Varying a helical minibinder against a MobA-like protein

The starting design was a 71-residue minibinder that laid its second and third helices against a MobA-like NTP transferase domain-containing protein from Eubacteriales. Nothing here was measured: all structures and binding effects were predicted by computation.

Target sequence: MIHVILLAAGYSSRFGSNKLLHIVDGTPMYRHALETAEQFRQLYCCEPVRLIFVTAYDDIGKQLREKDGFCLFGAAKAGNTAGRDLVVMNPNSGLGISHSIALGVKAAGADRFREDDSLMFMVCDQPWLTPGDLLNLAACFKRSGKSIGCMAYGEQTGNPVLFSAVYREELLGLRGDTGGKAIVRRHPKEVCLCPVSNPRALEDMDELQ

Starting design: MEELRKKVKESLEEYVKKGELSEENFKALLQIMNRLIDVQPPDIDQDEFLEKAKKYFGIYIRQRERVRAHE

On helix 2, the binder's I32, L36 and V39 covered a largely nonpolar target surface including L43, Y44, G132, L135 and A139, while its R35 and D38 lay near target R143. On helix 3, Y56 rested against target L43, P131, G132 and L135. Farther along, the binder's R66, V67 and H70 gathered around target W128, with D25 and R200 as polar partners.

In round 1, I32L+R35N was predicted to bind better and became the baseline, the design that subsequent mutations were built on. Binder R35 had hydrogen-bonded to target N136 and touched C140, but its positive charge sat close to R143. The neutral asparagine hydrogen-bonded to R143 instead. Binder residue 32 shifted from target G132 to L135 and N136. Relief of charge repulsion was a plausible contribution, though neither mutation was tested alone.

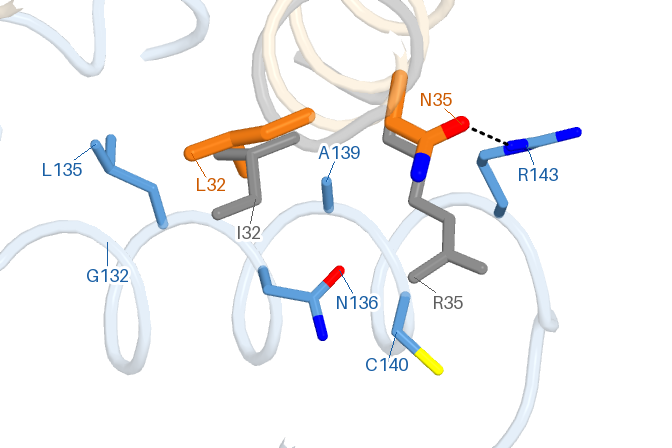
R35N and I32L near target L135, N136 and R143, with old side chains gray, new ones orange and target residues blue. Throughout, dashed lines are the polar contacts of just the one model drawn; the text follows the consensus of the predictions, so the two can differ.

Round 2 tried L32H+L36V+R66N, which was inferior by the score. Binder R66 had formed a salt bridge with target D25, lain against W128 and hydrogen-bonded to the P127 backbone; the much shorter asparagine held no lasting contact. Binder H32 met target G132 and N136 but left L135, which V36 still touched. Losing the arginine's reach may have mattered, although the three effects could not be separated.

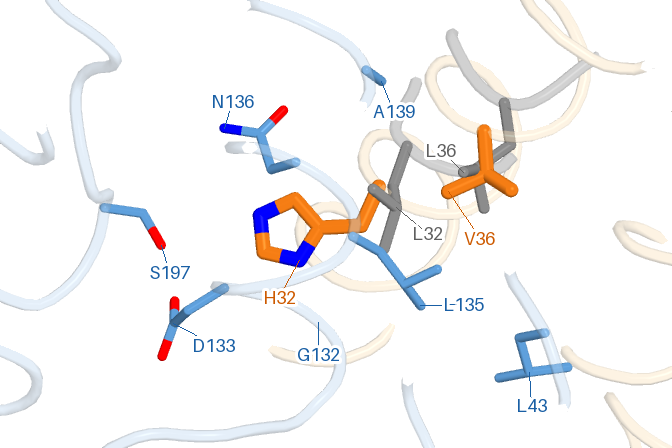
L32H and L36V beside target G132, L135 and N136.

Next, N35H+V39F+A53L was predicted to bind far worse. The variant could not be placed reliably, leaving only the old contacts to interpret. Binder N35 had bonded to target R143, A53 had grazed target L43, and V39 had nestled among target C46, A139, K142 and R143. A phenyl ring may have been too bulky for that niche.

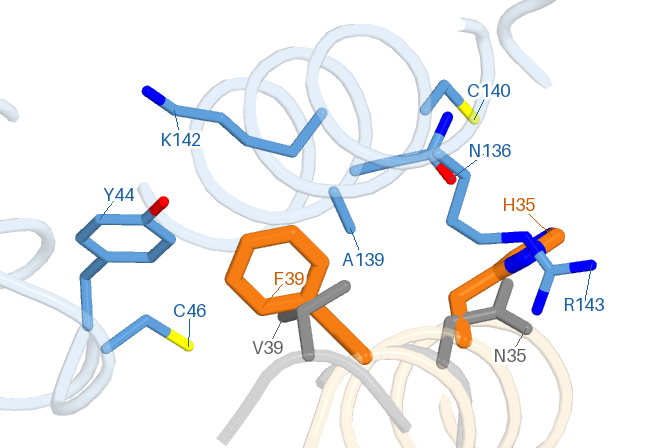
V39F and N35H with target C46, A139, K142 and R143.

V39A+Y56L+H70Q, in round 4, was expected to hurt greatly and gave no dependable binding arrangement. Alanine trimmed the binder's V39. Leucine lacked the ring and hydroxyl with which Y56 had covered target L43, P131 and L135 and bonded to the G132 backbone. Glutamine replaced a histidine that had linked target D25, W128 and R200. Disturbing three separate patches at once was probably too much.

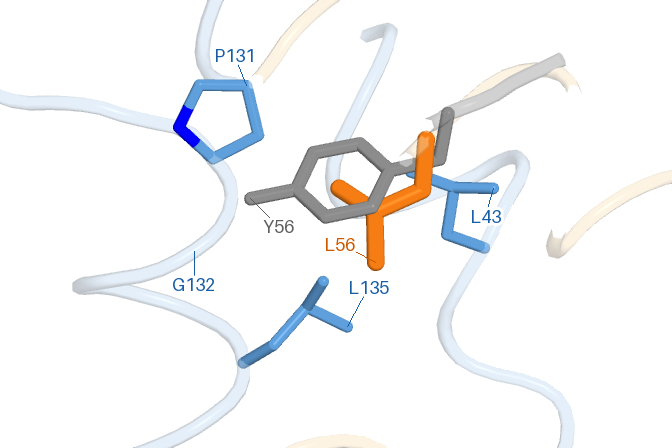
Y56L against target L43, P131, G132 and L135.

The single mutation D38L left predicted binding about the same in round 5 and was not kept. The binder's aspartate had made a salt bridge with target R143, whereas leucine simply leaned on it. Arginine offers a hydrocarbon stem as well as a charge, so one interaction may have compensated for the other.

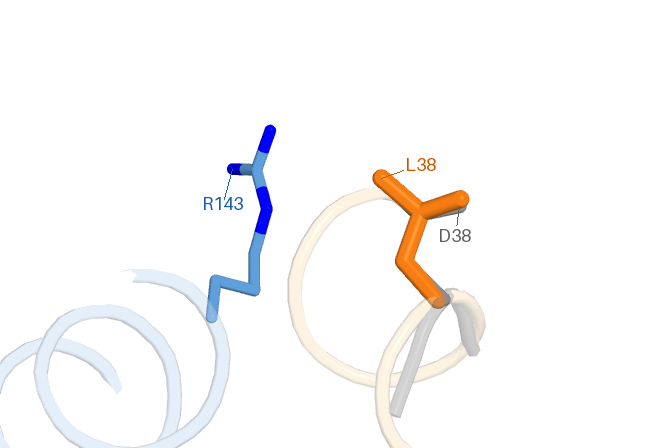
D38L next to target R143.

Round 6, L32F+L36I+R66L, was far inferior by the score, and its position on the target was uncertain. The binder's L32 and L36 had both touched target L135, where a larger ring and a differently branched side chain might have fitted poorly. Leucine at binder position 66 also could not reproduce arginine's polar bonds to target D25 and P127.

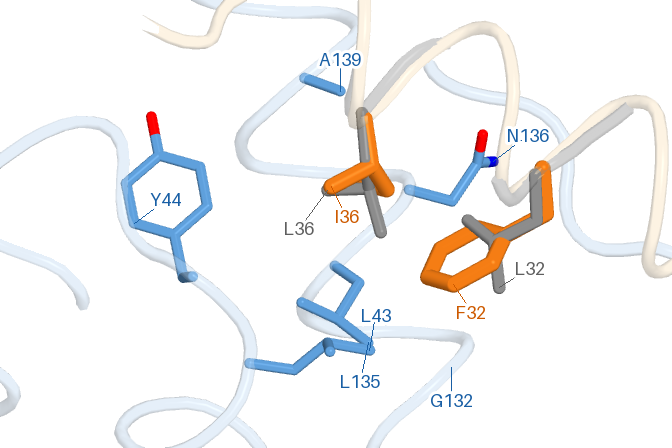
L32F and L36I, overlaid on the earlier design's pose, near target Y44, L135 and N136.

With L36Y+Q40L+Q63S, round 7 came out level by the score, so the baseline stood. Binder Y36 retained target L135, added Y44 and hydrogen-bonded to the backbones of L43 and C45. Binder residue 40 still only brushed target C45 and C46, while residue 63 exchanged packing against target P131 for a faint touch on T130. Binder Y56 also lost target L135, so gains and losses may have cancelled.

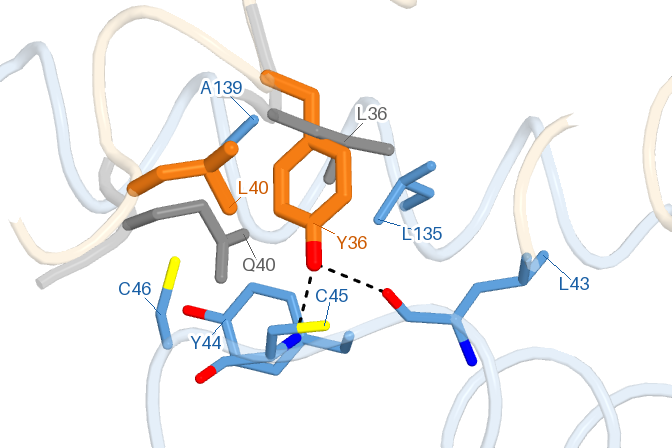
L36Y and Q40L alongside target L43, Y44, C45 and C46.

Round 8 took Q40L alone, which was predicted to bind better and was carried forward. Like the glutamine, this loop leucine hardly reached target C45 and C46. The new contacts appeared elsewhere, with binder P41 against target C46 and binder F49 against target L43. The benefit therefore seemed indirect, perhaps arising from how the loop settled.

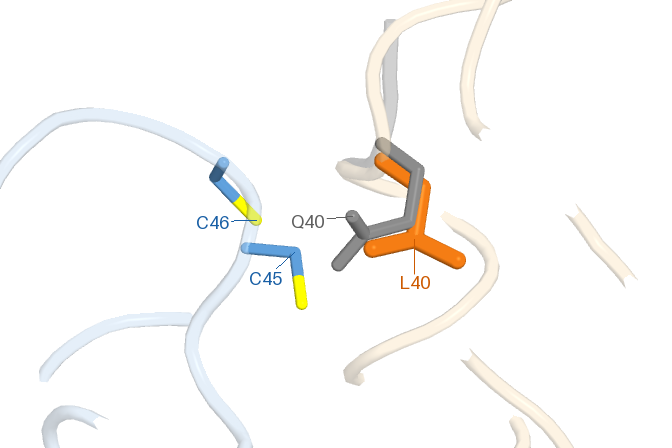
Q40L near target C45 and C46.

In round 9, V39H+V67Y was expected to hurt badly, and no trustworthy placement emerged. Both binder valines had occupied close quarters: V39 beside target A139, K142 and R143, and V67 where its backbone bonded to target R200. Either larger ring could have crowded its site.

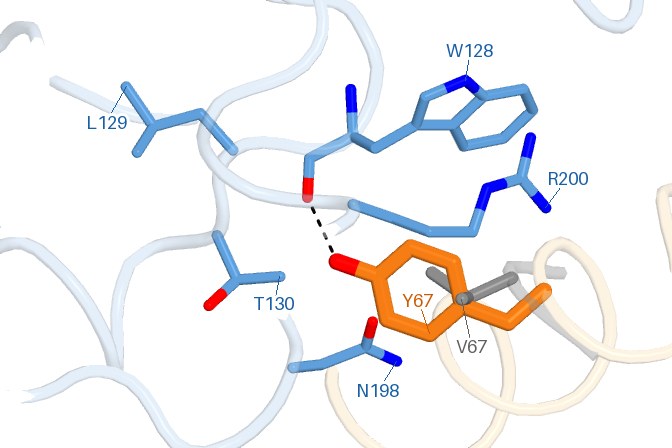
V67Y among target W128, T130, N198 and R200.

P41I followed and was predicted to bind worse. The binder's proline had rested on target C46, which isoleucine only skimmed. Because proline restricts the backbone, it may have held the loop in a useful shape as well as supplying that contact.

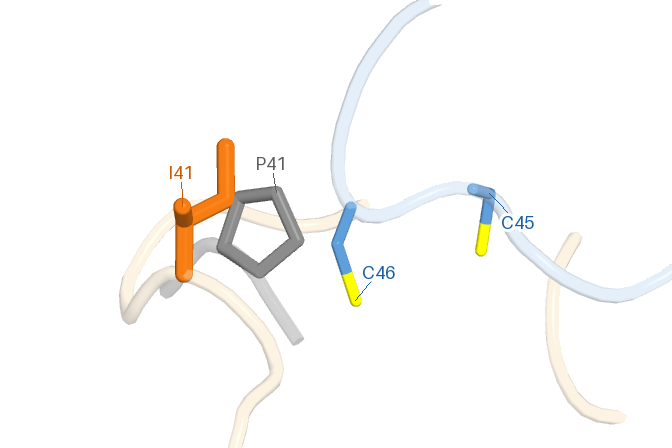
P41I beside target C45 and C46.

Round 11 combined L32I+Q63S+R64M, which was far superior by the score and became the baseline. The restored binder I32 touched target G132, L135 and N136, just as leucine had. Binder S63 sat more closely against target T130, and residue 64 traded a marginal contact with target N198 for one with T130. Elsewhere, binder K52 engaged target Q42 and binder F49 moved from target L43 to C45, while helix 2 gave up some packing. These modest shifts did not clearly explain so large a gain or single out one mutation.

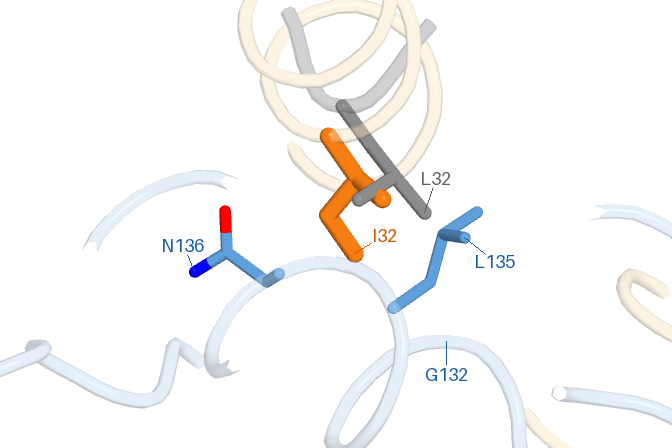
L32I against target G132, L135 and N136.

N35L+L40F+S63G was expected neither to help nor to hurt in round 12, and was set aside. Binder N35, by now hydrogen-bonded to target N136, gave way to a leucine spread across N136, A139, C140 and R143. Binder F40 lay properly against target C45 and C46. Perhaps offsetting this, glycine nearly let go of target T130, and binder H70 lost its hydrogen bond to target D25.

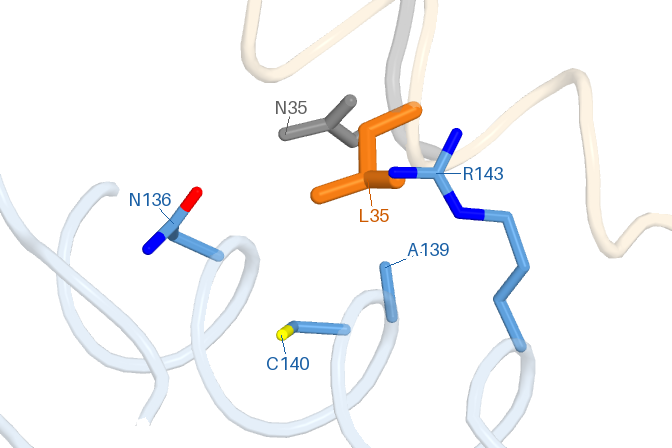
N35L with target N136, A139, C140 and R143.

Round 13 paired A28R+L40S and was inferior by the score. Binder R28 hydrogen-bonded to both the side chain and backbone of target S197, which alanine had scarcely reached. Binder S40 remained at the fringe of target C45 and C46. The bond from binder H70 to target D25 disappeared again, but that had been tolerated in the previous round. Losing the loop's hydrophobic leucine was a possible cause, though the contacts did not settle it.

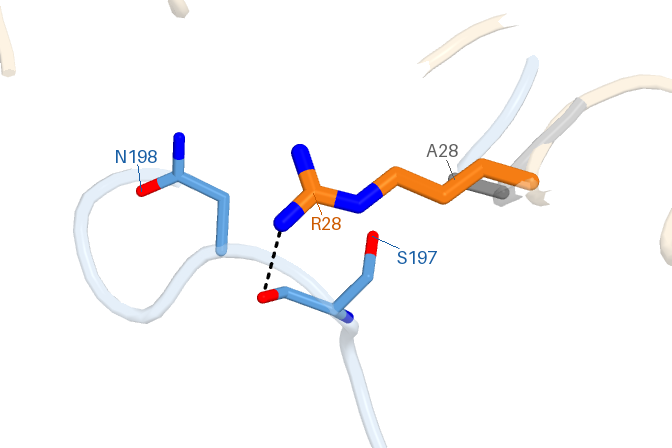
A28R near target S197 and N198.

For E23L+K52R, in round 14, predicted binding was essentially unchanged and the baseline was retained. Binder position 23 had no persistent partner on the target with either residue. Binder R52 preserved lysine's hydrogen bond to the target Q42 backbone while moving its packing from Q42 to L43, suggesting that either long, basic side chain could serve.

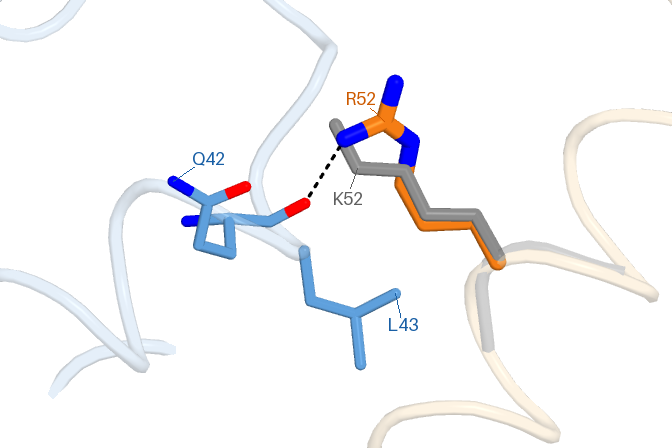
K52R beside target Q42 and L43.

N35H alone, in round 15, roughly tied with the baseline by the score and was not adopted. The binder's histidine kept the hydrogen bond to target N136 and added contact with C140. This tolerance pointed toward V39F or A53L as the trouble in round 3, although the baseline had changed since then.

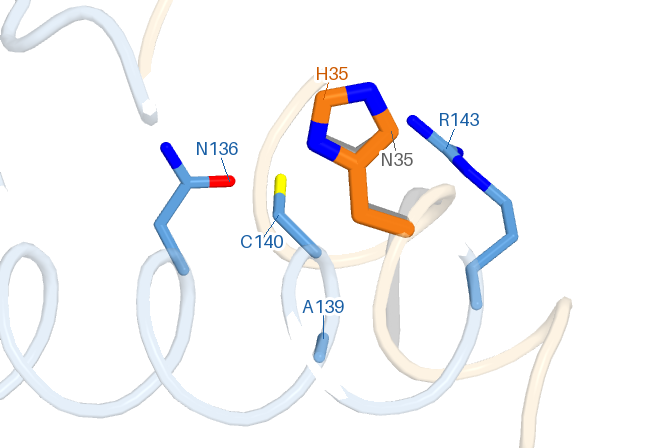
N35H among target N136, A139, C140 and R143.

The best design overall was the round 11 baseline, which differed from the start by R35N+Q40L+Q63S+R64M. It was predicted to bind far better than the start, with a confidently modelled interface.

Final design: MEELRKKVKESLEEYVKKGELSEENFKALLQIMNNLIDVLPPDIDQDEFLEKAKKYFGIYIRSMERVRAHE

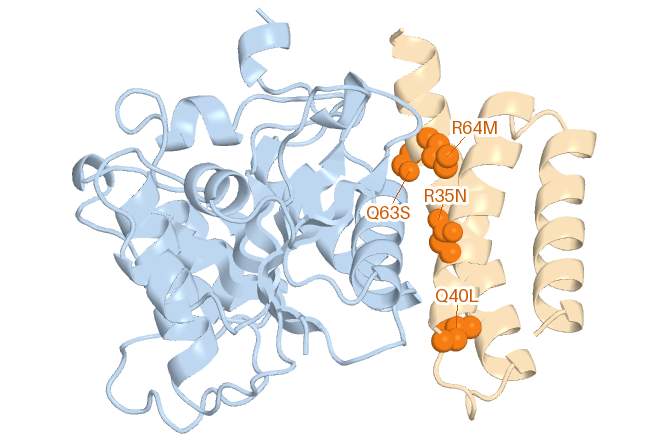
The final complex, with the target pale blue, the binder pale orange and side chains that differ from the start as orange spheres.

Taken together, the predictions favored aliphatic side chains at binder positions 32, 36 and 39, over the target surface around L135 and A139, although tyrosine was accommodated at 36. Beside target R143, they accepted asparagine, histidine or leucine at binder position 35 and did not require a salt bridge from 38. In the binder's loop, they favored leucine at 40 and proline at 41.

On helix 3 of the best model, binder K52 and Y56 held target Q42, while Y60, never mutated, covered the target L43, P131 and L135 patch first occupied by Y56. The small binder S63 met target T130, and binder R66, V67 and H70 enclosed target W128, with R66 paired to D25. Every variant that replaced V39 or R66 was predicted to bind worse, always alongside other mutations. The predictions thus favored leaving those two and P41 alone, and probably avoiding a positive charge beside target R143.